# An antibody Fv against a strand-rich face of USP19

The surface we are looking at belongs to human ubiquitin carboxyl-terminal hydrolase 19, or USP19. It consists mostly of strands, where arginines sit among hydrophobic side chains, bordered by loops and a short helical stretch.

Here is the target: LAFVKNDSYEKGPDSVVVHVYVKEICRDTSRVLFREQDFTLIFQTRDGNFLRLHPGCGPHTTFRWQVKLRNLIEPEQCTFCFTASRIDICLRKRQSQRWGGLE

And here is our starting Fv: VH: QVQLVQSGAEVKKPGSSVKVSCKASGYTFENYAISWVRQAPGQGLEWMGRIMPIWGTANYAQKFQGRVTITADKSTSTAYMELSSLRSEDTAVYYCARTYEFDSSEYTFDYWGQGTTVTVSS VL: QSVLTQPPSASGTPGQRVTISCSGSSSNIGSNYVNWYQQLPGTAPKLLIYDNNERPRGVPDRFSGSKSGTSASLAISGLQSEDEADYYCAAWDDSLSGYVFGGGIKLTVL

Predicted complex (target, then binder):
């Protein structure tokens, strides 16, 4: 499993946004899988700073980051976006309630 | 709403081939694998193989290696299973199933197509 | 013979608790998550339990799964007539490099 720099915040009553700070994500080989109370980021990256933190790894290494969530989500309404500088994950809450934390 | 809709029933002669389609909707097609599972009349479930659309790679059960080809078309969100050199024992219902595949340890079929009956008779 | 072994049938009366077993090996159940599928007569299979003991949305909490060593169990409490179906355990098998199902167990509700 990978260590990734991240933060999150609640966006209105229905969503949680997660930012994962890894650059140069390989879009063709990277994805996010959602379940009822977790998500798993699976990725490859050319980010030299990230790769230096993981000795023995390179651009073809598949990294994984799974988060067990505090509350339930709607997996098929969750989205993600790869940008040049980070990965944005939007979690759709099943119930419109404040979580007070991601995990 | 996740749906997998399969092509209609087929009647085939021994020695021919069949190609079954599975059109997916309601989710990001390339994020999940599609597996094919068959069930002969009165029998249990048998995994045939799967495709990972994001990689374009397929894996097959040893029993079907050389006779089955599983493909995916990302532009139409459709997976295909083609079985060649058909025999009467290939008579079965063929299902496609969306596969949550993290790695080999976590491998789950969470949504299934309605099934496609293939009858092989002379 | 199925790689995963299930009894061919089981029965119970409404309101009772039934436990359905599944026996495997270190190369499948011992190393990998177990899933359970329910197949009602004339229909496609449906995911009932995933990752040993997790219930997908829409599956009642009277269905529960567990795993110990190379064996897994599905328990159904408060048995209802609509639970009459075939039940399959399944897991990835490392030695076969493939997904394996139990032979299925026909549950009859009397």

Numbering runs sequentially along each chain, with no antibody scheme. Binder residues carry VH or VL, and unlabelled residues belong to the target. Every structure and binding effect here is computed, and only experiments could confirm them. Each round mutates the running best and is compared with it.

## The VL contacts

Round 1 pairs two mutations in CDR-L2, VL Asp51→Gln/Arg57→Tyr. Predicted binding is reduced. Originally, VL Asp51 forms a salt bridge with Arg35, and VL Arg57 forms one with Glu74 while lying against the like-charged Arg94. The neutral replacements leave the model unable to place the antibody reliably. The lost charge pairing probably matters, though we cannot apportion the blame.

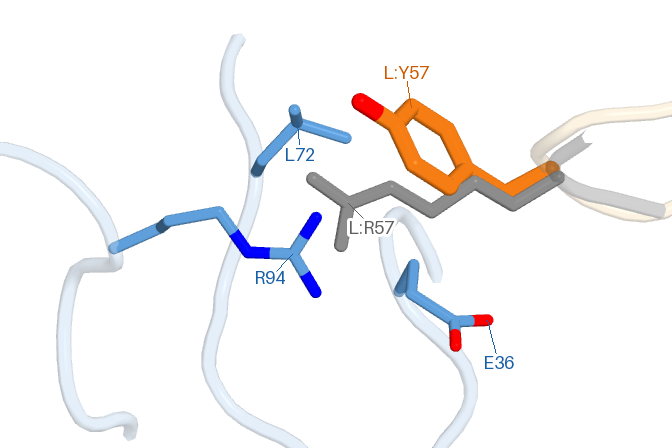
VL Arg57→Tyr near Glu36, Leu72 and Arg94, with the previous binder overlaid on the new pose, the old side chain gray, the new orange and target residues blue. These views use one predicted model apiece and draw its polar contacts as dashes; the description keeps to bonds found in a majority of the models.

## The VH loops over the strands

Round 2 takes us to CDR-H1 with VH Asn31→Gly, and predicted affinity is lower. The asparagine rests against Phe80, whereas the glycine variant has no dependable pose. Glycine removes the side chain and loosens the backbone, and either could be costly.

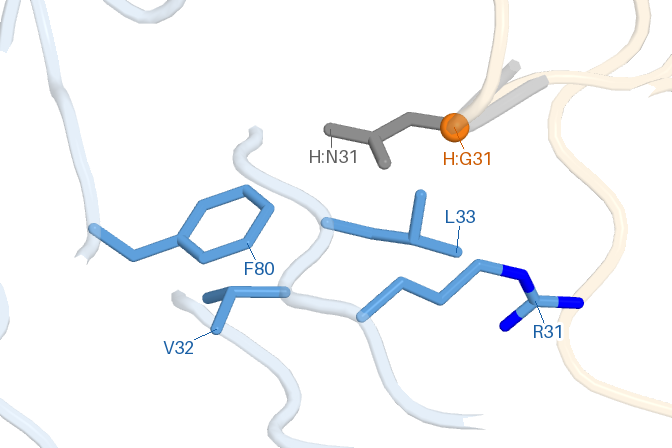
VH Asn31→Gly with Arg31, Val32, Leu33 and Phe80.

In round 3, VH Met52→Ile/Phe102→Tyr is predicted to strengthen binding. In CDR-H2, isoleucine packs against Arg31, which methionine only grazes. In CDR-H3, tyrosine keeps the phenylalanine's contacts with Thr40 and Arg64, trades Ile42 for Gln66, and adds a backbone hydrogen bond to Arg64. VH Asn31 also gains packing and a backbone hydrogen bond with Arg31. A closer fit around these arginines is a plausible explanation, but neither mutation is tested alone. Both go forward in the running best.

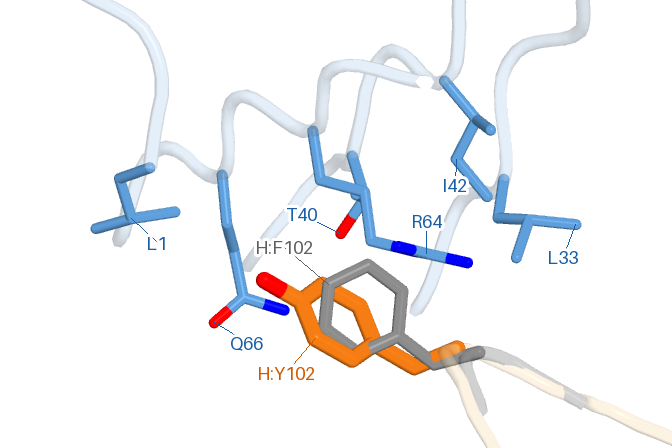
VH Phe102→Tyr among Leu33, Thr40, Ile42, Arg64 and Gln66.

Round 4 tries VH Tyr32→Arg, which the model finds far less likely to bind. This CDR-H1 tyrosine lies on Leu33 and hydrogen-bonds to the backbone of Phe34. With arginine, no trustworthy arrangement emerges. A flexible, charged chain seems a poor substitute for a ring on this hydrophobic spot.

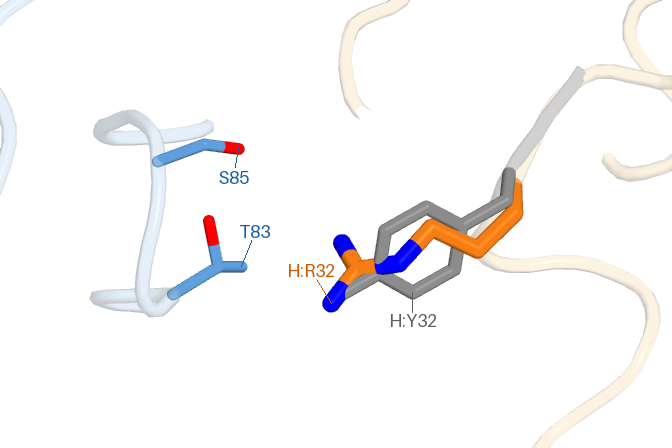
VH Tyr32→Arg near Thr83 and Ser85, with the previous binder overlaid on the new pose.

At the same position, round 5 makes VH Tyr32→Gly. Predicted binding is greatly reduced. Glycine has nothing to reach Leu33 or Phe34 with, and the pose is again uncertain. Since long and tiny replacements both fare badly, the tyrosine's combination of ring and hydroxyl appears important.

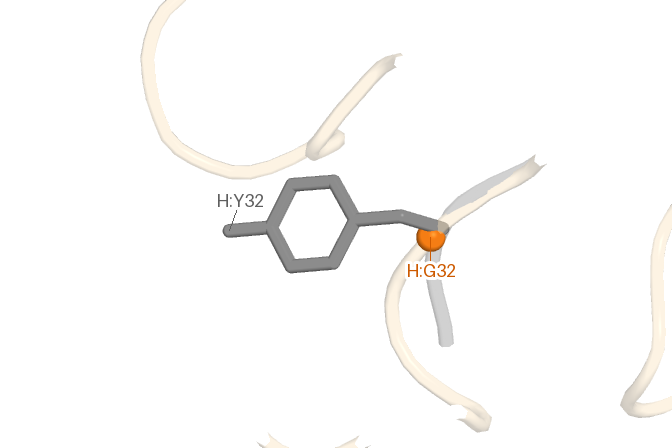
VH Tyr32→Gly, with the previous binder superimposed on the new pose.

## The helical edge

Round 6 is VH Thr28→His, and predicted binding is essentially unchanged. Threonine, in CDR-H1, makes no lasting contact, while histidine hydrogen-bonds to the backbone of Cys78. Some packing appears elsewhere, including VH Tyr27 against Glu76, but VH Asn31 loses its packing with Arg31. These shifts may cancel, and the running best keeps threonine.

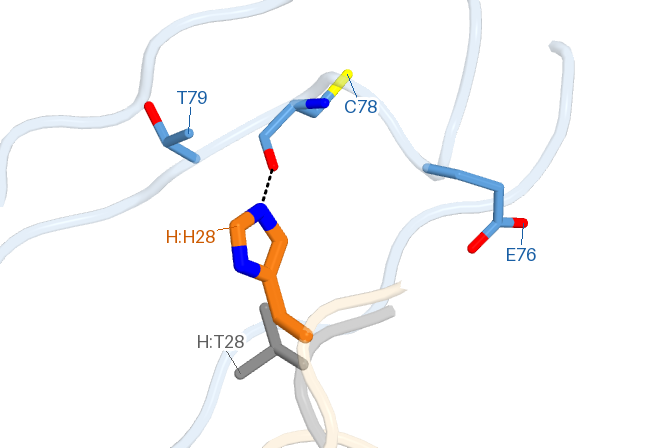
VH Thr28→His beside Glu76, Cys78 and Thr79.

With VH Thr28→Tyr in round 7, predicted affinity is higher. The ring settles against Thr79 and Phe80, and VH Asn31 gains a hydrogen bond to the backbone of Val32. A large aromatic side chain presumably covers surface that threonine and histidine leave open. This becomes the running best.

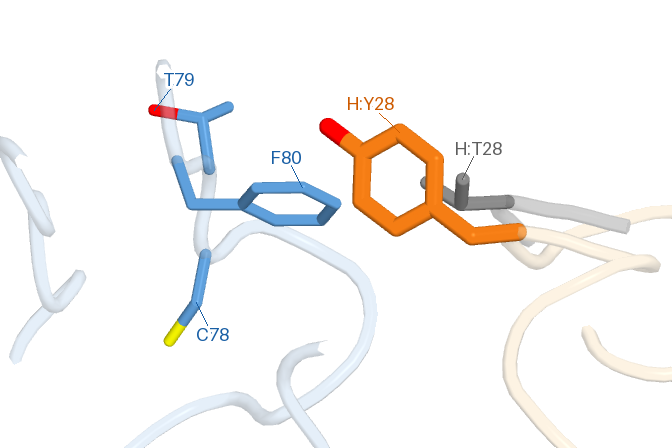
VH Thr28→Tyr beside Cys78, Thr79 and Phe80.

Next door, round 8 makes VH Tyr27→Phe, which is predicted to weaken binding sharply. The tyrosine only brushes Glu76, and phenylalanine has no persistent contact. Elsewhere, VH Tyr102 gains packing with Gln66, and VL Glu54 a salt bridge to Lys68. These contacts do not explain so large a penalty for removing a hydroxyl.

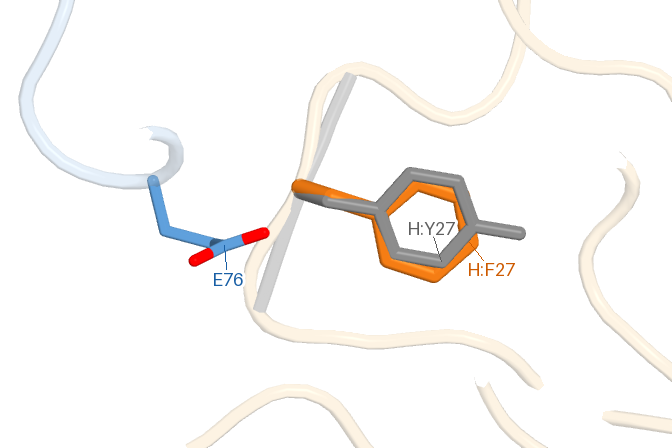
VH Tyr27→Phe with Glu76.

## Under CDR-H2 and CDR-H3

Round 9 introduces VH Tyr102→Gly. Predicted affinity is much lower. The tyrosine packs against Thr40 and Arg64 and makes a backbone hydrogen bond to the latter; with glycine, the model cannot settle on a complex. We can infer that this patch needs a side chain to fill it.

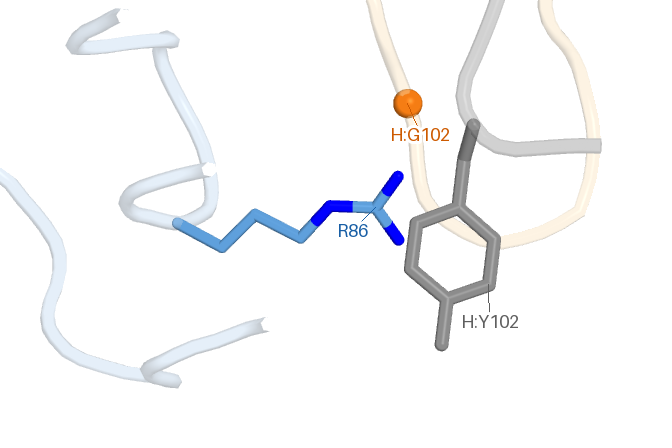
VH Tyr102→Gly near Arg86, with the previous binder overlaid on the new pose.

Round 10, VH Trp55→Phe, leaves the antibody far less likely to bind, by the model. The tryptophan rests on Thr29, in a target loop, and hydrogen-bonds to its backbone. The variant's placement is unreliable. Phenylalanine is smaller and lacks the indole NH, so aromatic character alone seems insufficient.

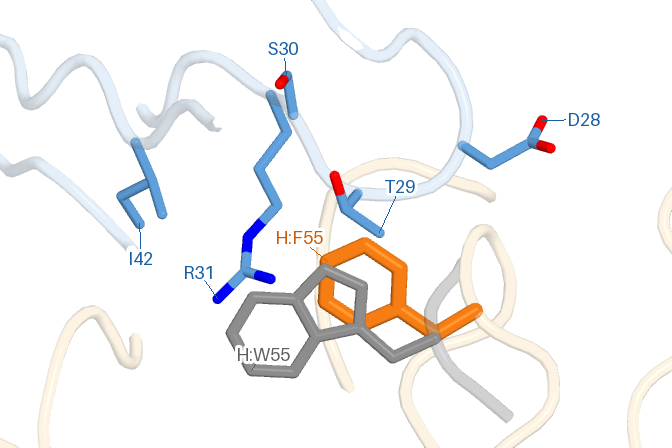
VH Trp55→Phe with Asp28, Thr29, Ser30, Arg31 and Ile42.

## From the central strand to the helix

Round 11 tests VH Asn31→Trp, and predicted binding is severely reduced. By now the asparagine packs against Arg31 and Phe80, with hydrogen bonds to Arg31 and the Val32 backbone. Tryptophan yields no convincing pose, perhaps through crowding. Taken with glycine, this suggests a niche for a compact polar side chain.

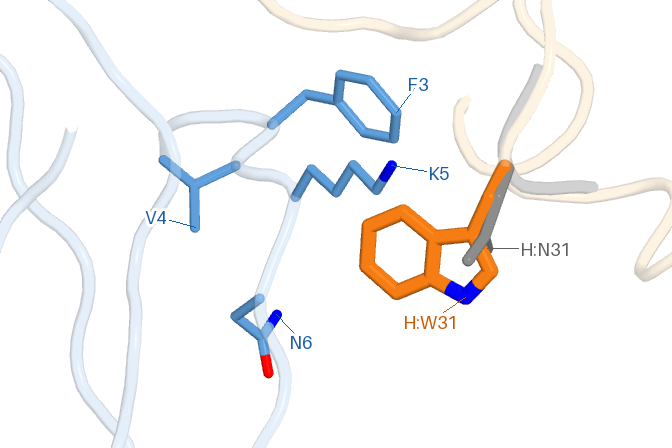
VH Asn31→Trp near Phe3, Val4, Lys5 and Asn6, with the previous binder superimposed on the new pose.

In round 12, VH Thr108→Tyr is predicted to strengthen binding. In the running best, this CDR-H3 threonine hardly reaches Arg35; tyrosine hydrogen-bonds to it, probably helped by its greater length. VH Tyr27 gains packing with Glu76, and VH Ile54 with Arg31. In exchange, VH Tyr28 leaves Phe80, and VH Asn31 gives up its Arg31 packing and Val32 hydrogen bond. We carry the mutation forward.

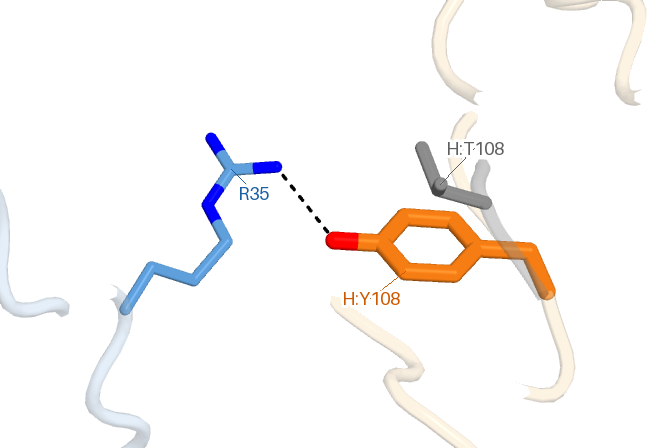
VH Thr108→Tyr with Arg35.

Round 13 brings VH Tyr102→Gln, with predicted affinity about the same. Glutamine still packs against Thr40 and Arg64, hydrogen-bonds to Arg64, and touches Leu33 in place of Gln66. Meanwhile, VL Arg57 exchanges packing against Glu36 and Arg94 for a salt bridge with Glu36. The ring seems dispensable if another side chain covers the patch. The running best retains tyrosine.

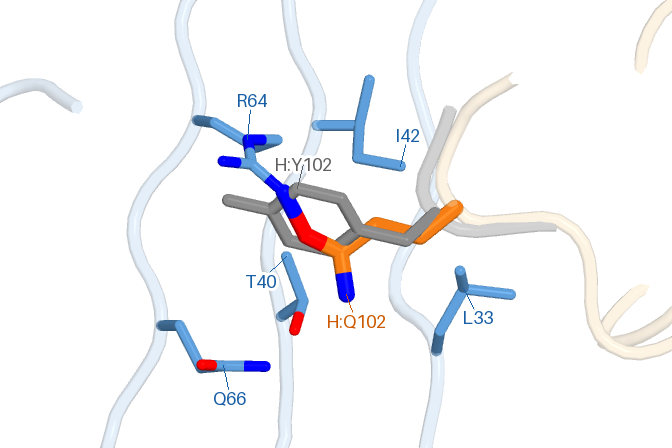
VH Tyr102→Gln among Leu33, Thr40, Ile42, Arg64 and Gln66.

Round 14 makes VH Tyr27→Lys, and predicted binding is reduced. Tyrosine now packs against Glu76, whereas lysine merely skims Glu76 through Thr79, forming no salt bridge. VH Tyr28 and VH Asn31 gain contacts, but VH Val2 loses Glu76, and both VH Ile54 and VH Glu101 lose their interactions with Arg31. Together with the phenylalanine result, this hints that tyrosine helps position the loop.

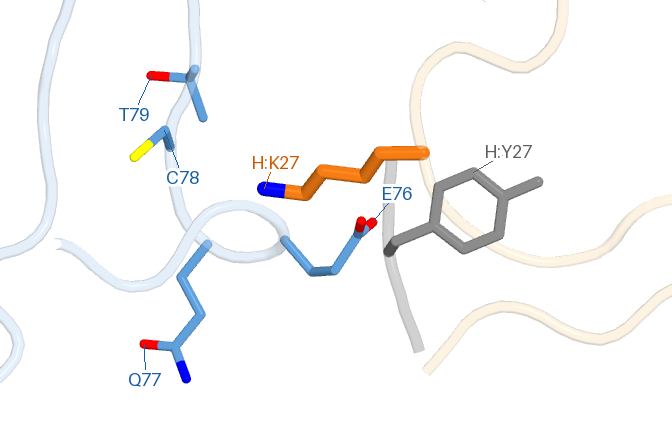
VH Tyr27→Lys alongside Glu76, Gln77, Cys78 and Thr79.

## The whole interface

The best design overall comes from round 12 and carries VH Thr28→Tyr/Met52→Ile/Phe102→Tyr/Thr108→Tyr. Its predicted binding is much improved over the start, with moderate confidence in the modelled interface.

Here is its sequence: VH: QVQLVQSGAEVKKPGSSVKVSCKASGYYFENYAISWVRQAPGQGLEWMGRIIPIWGTANYAQKFQGRVTITADKSTSTAYMELSSLRSEDTAVYYCARTYEYDSSEYYFDYWGQGTTVTVSS VL: QSVLTQPPSASGTPGQRVTISCSGSSSNIGSNYVNWYQQLPGTAPKLLIYDNNERPRGVPDRFSGSKSGTSASLAISGLQSEDEADYYCAAWDDSLSGYVFGGGIKLTVL

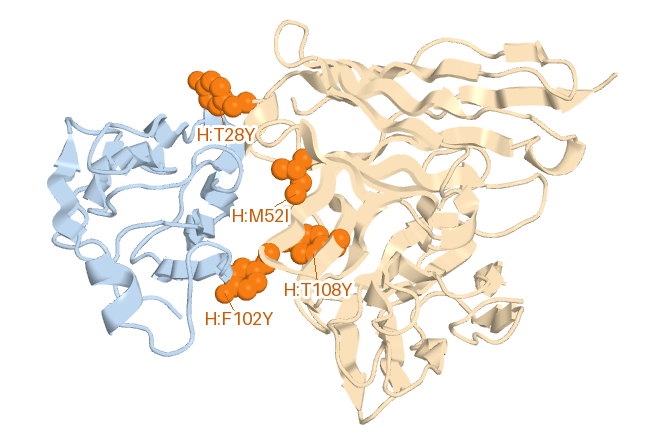
The final complex, with the target pale blue, the binder pale orange and side chains that differ from the start as orange spheres.

So what does this target want? Along the strands, the predictions favor side chains that combine packing with hydrogen bonding: VH Tyr32 at the Phe34 backbone, a compact VH Asn31, and tyrosine or glutamine at VH 102 against Thr40 and Arg64. Around Arg31 and the adjoining loop, they favor a hydrophobic cover of VH Ile52, VH Ile54 and VH Trp55.

Arg35 is best served in these models by the acidic VH Glu106 and VL Asp51, together with VH Tyr100 and VH Tyr108. At the helical edge, the predictions prefer tyrosines at VH 27 and VH 28, with VH Arg98 and VL Arg57 meeting Glu76 and Glu74 respectively.

They argue against glycine at contact positions, bulk at VH 31, arginine at VH 32, lysine at VH 27, and neutralizing VL Asp51 and VL Arg57 together. Even phenylalanine is a poor stand-in for VH Tyr27 or VH Trp55.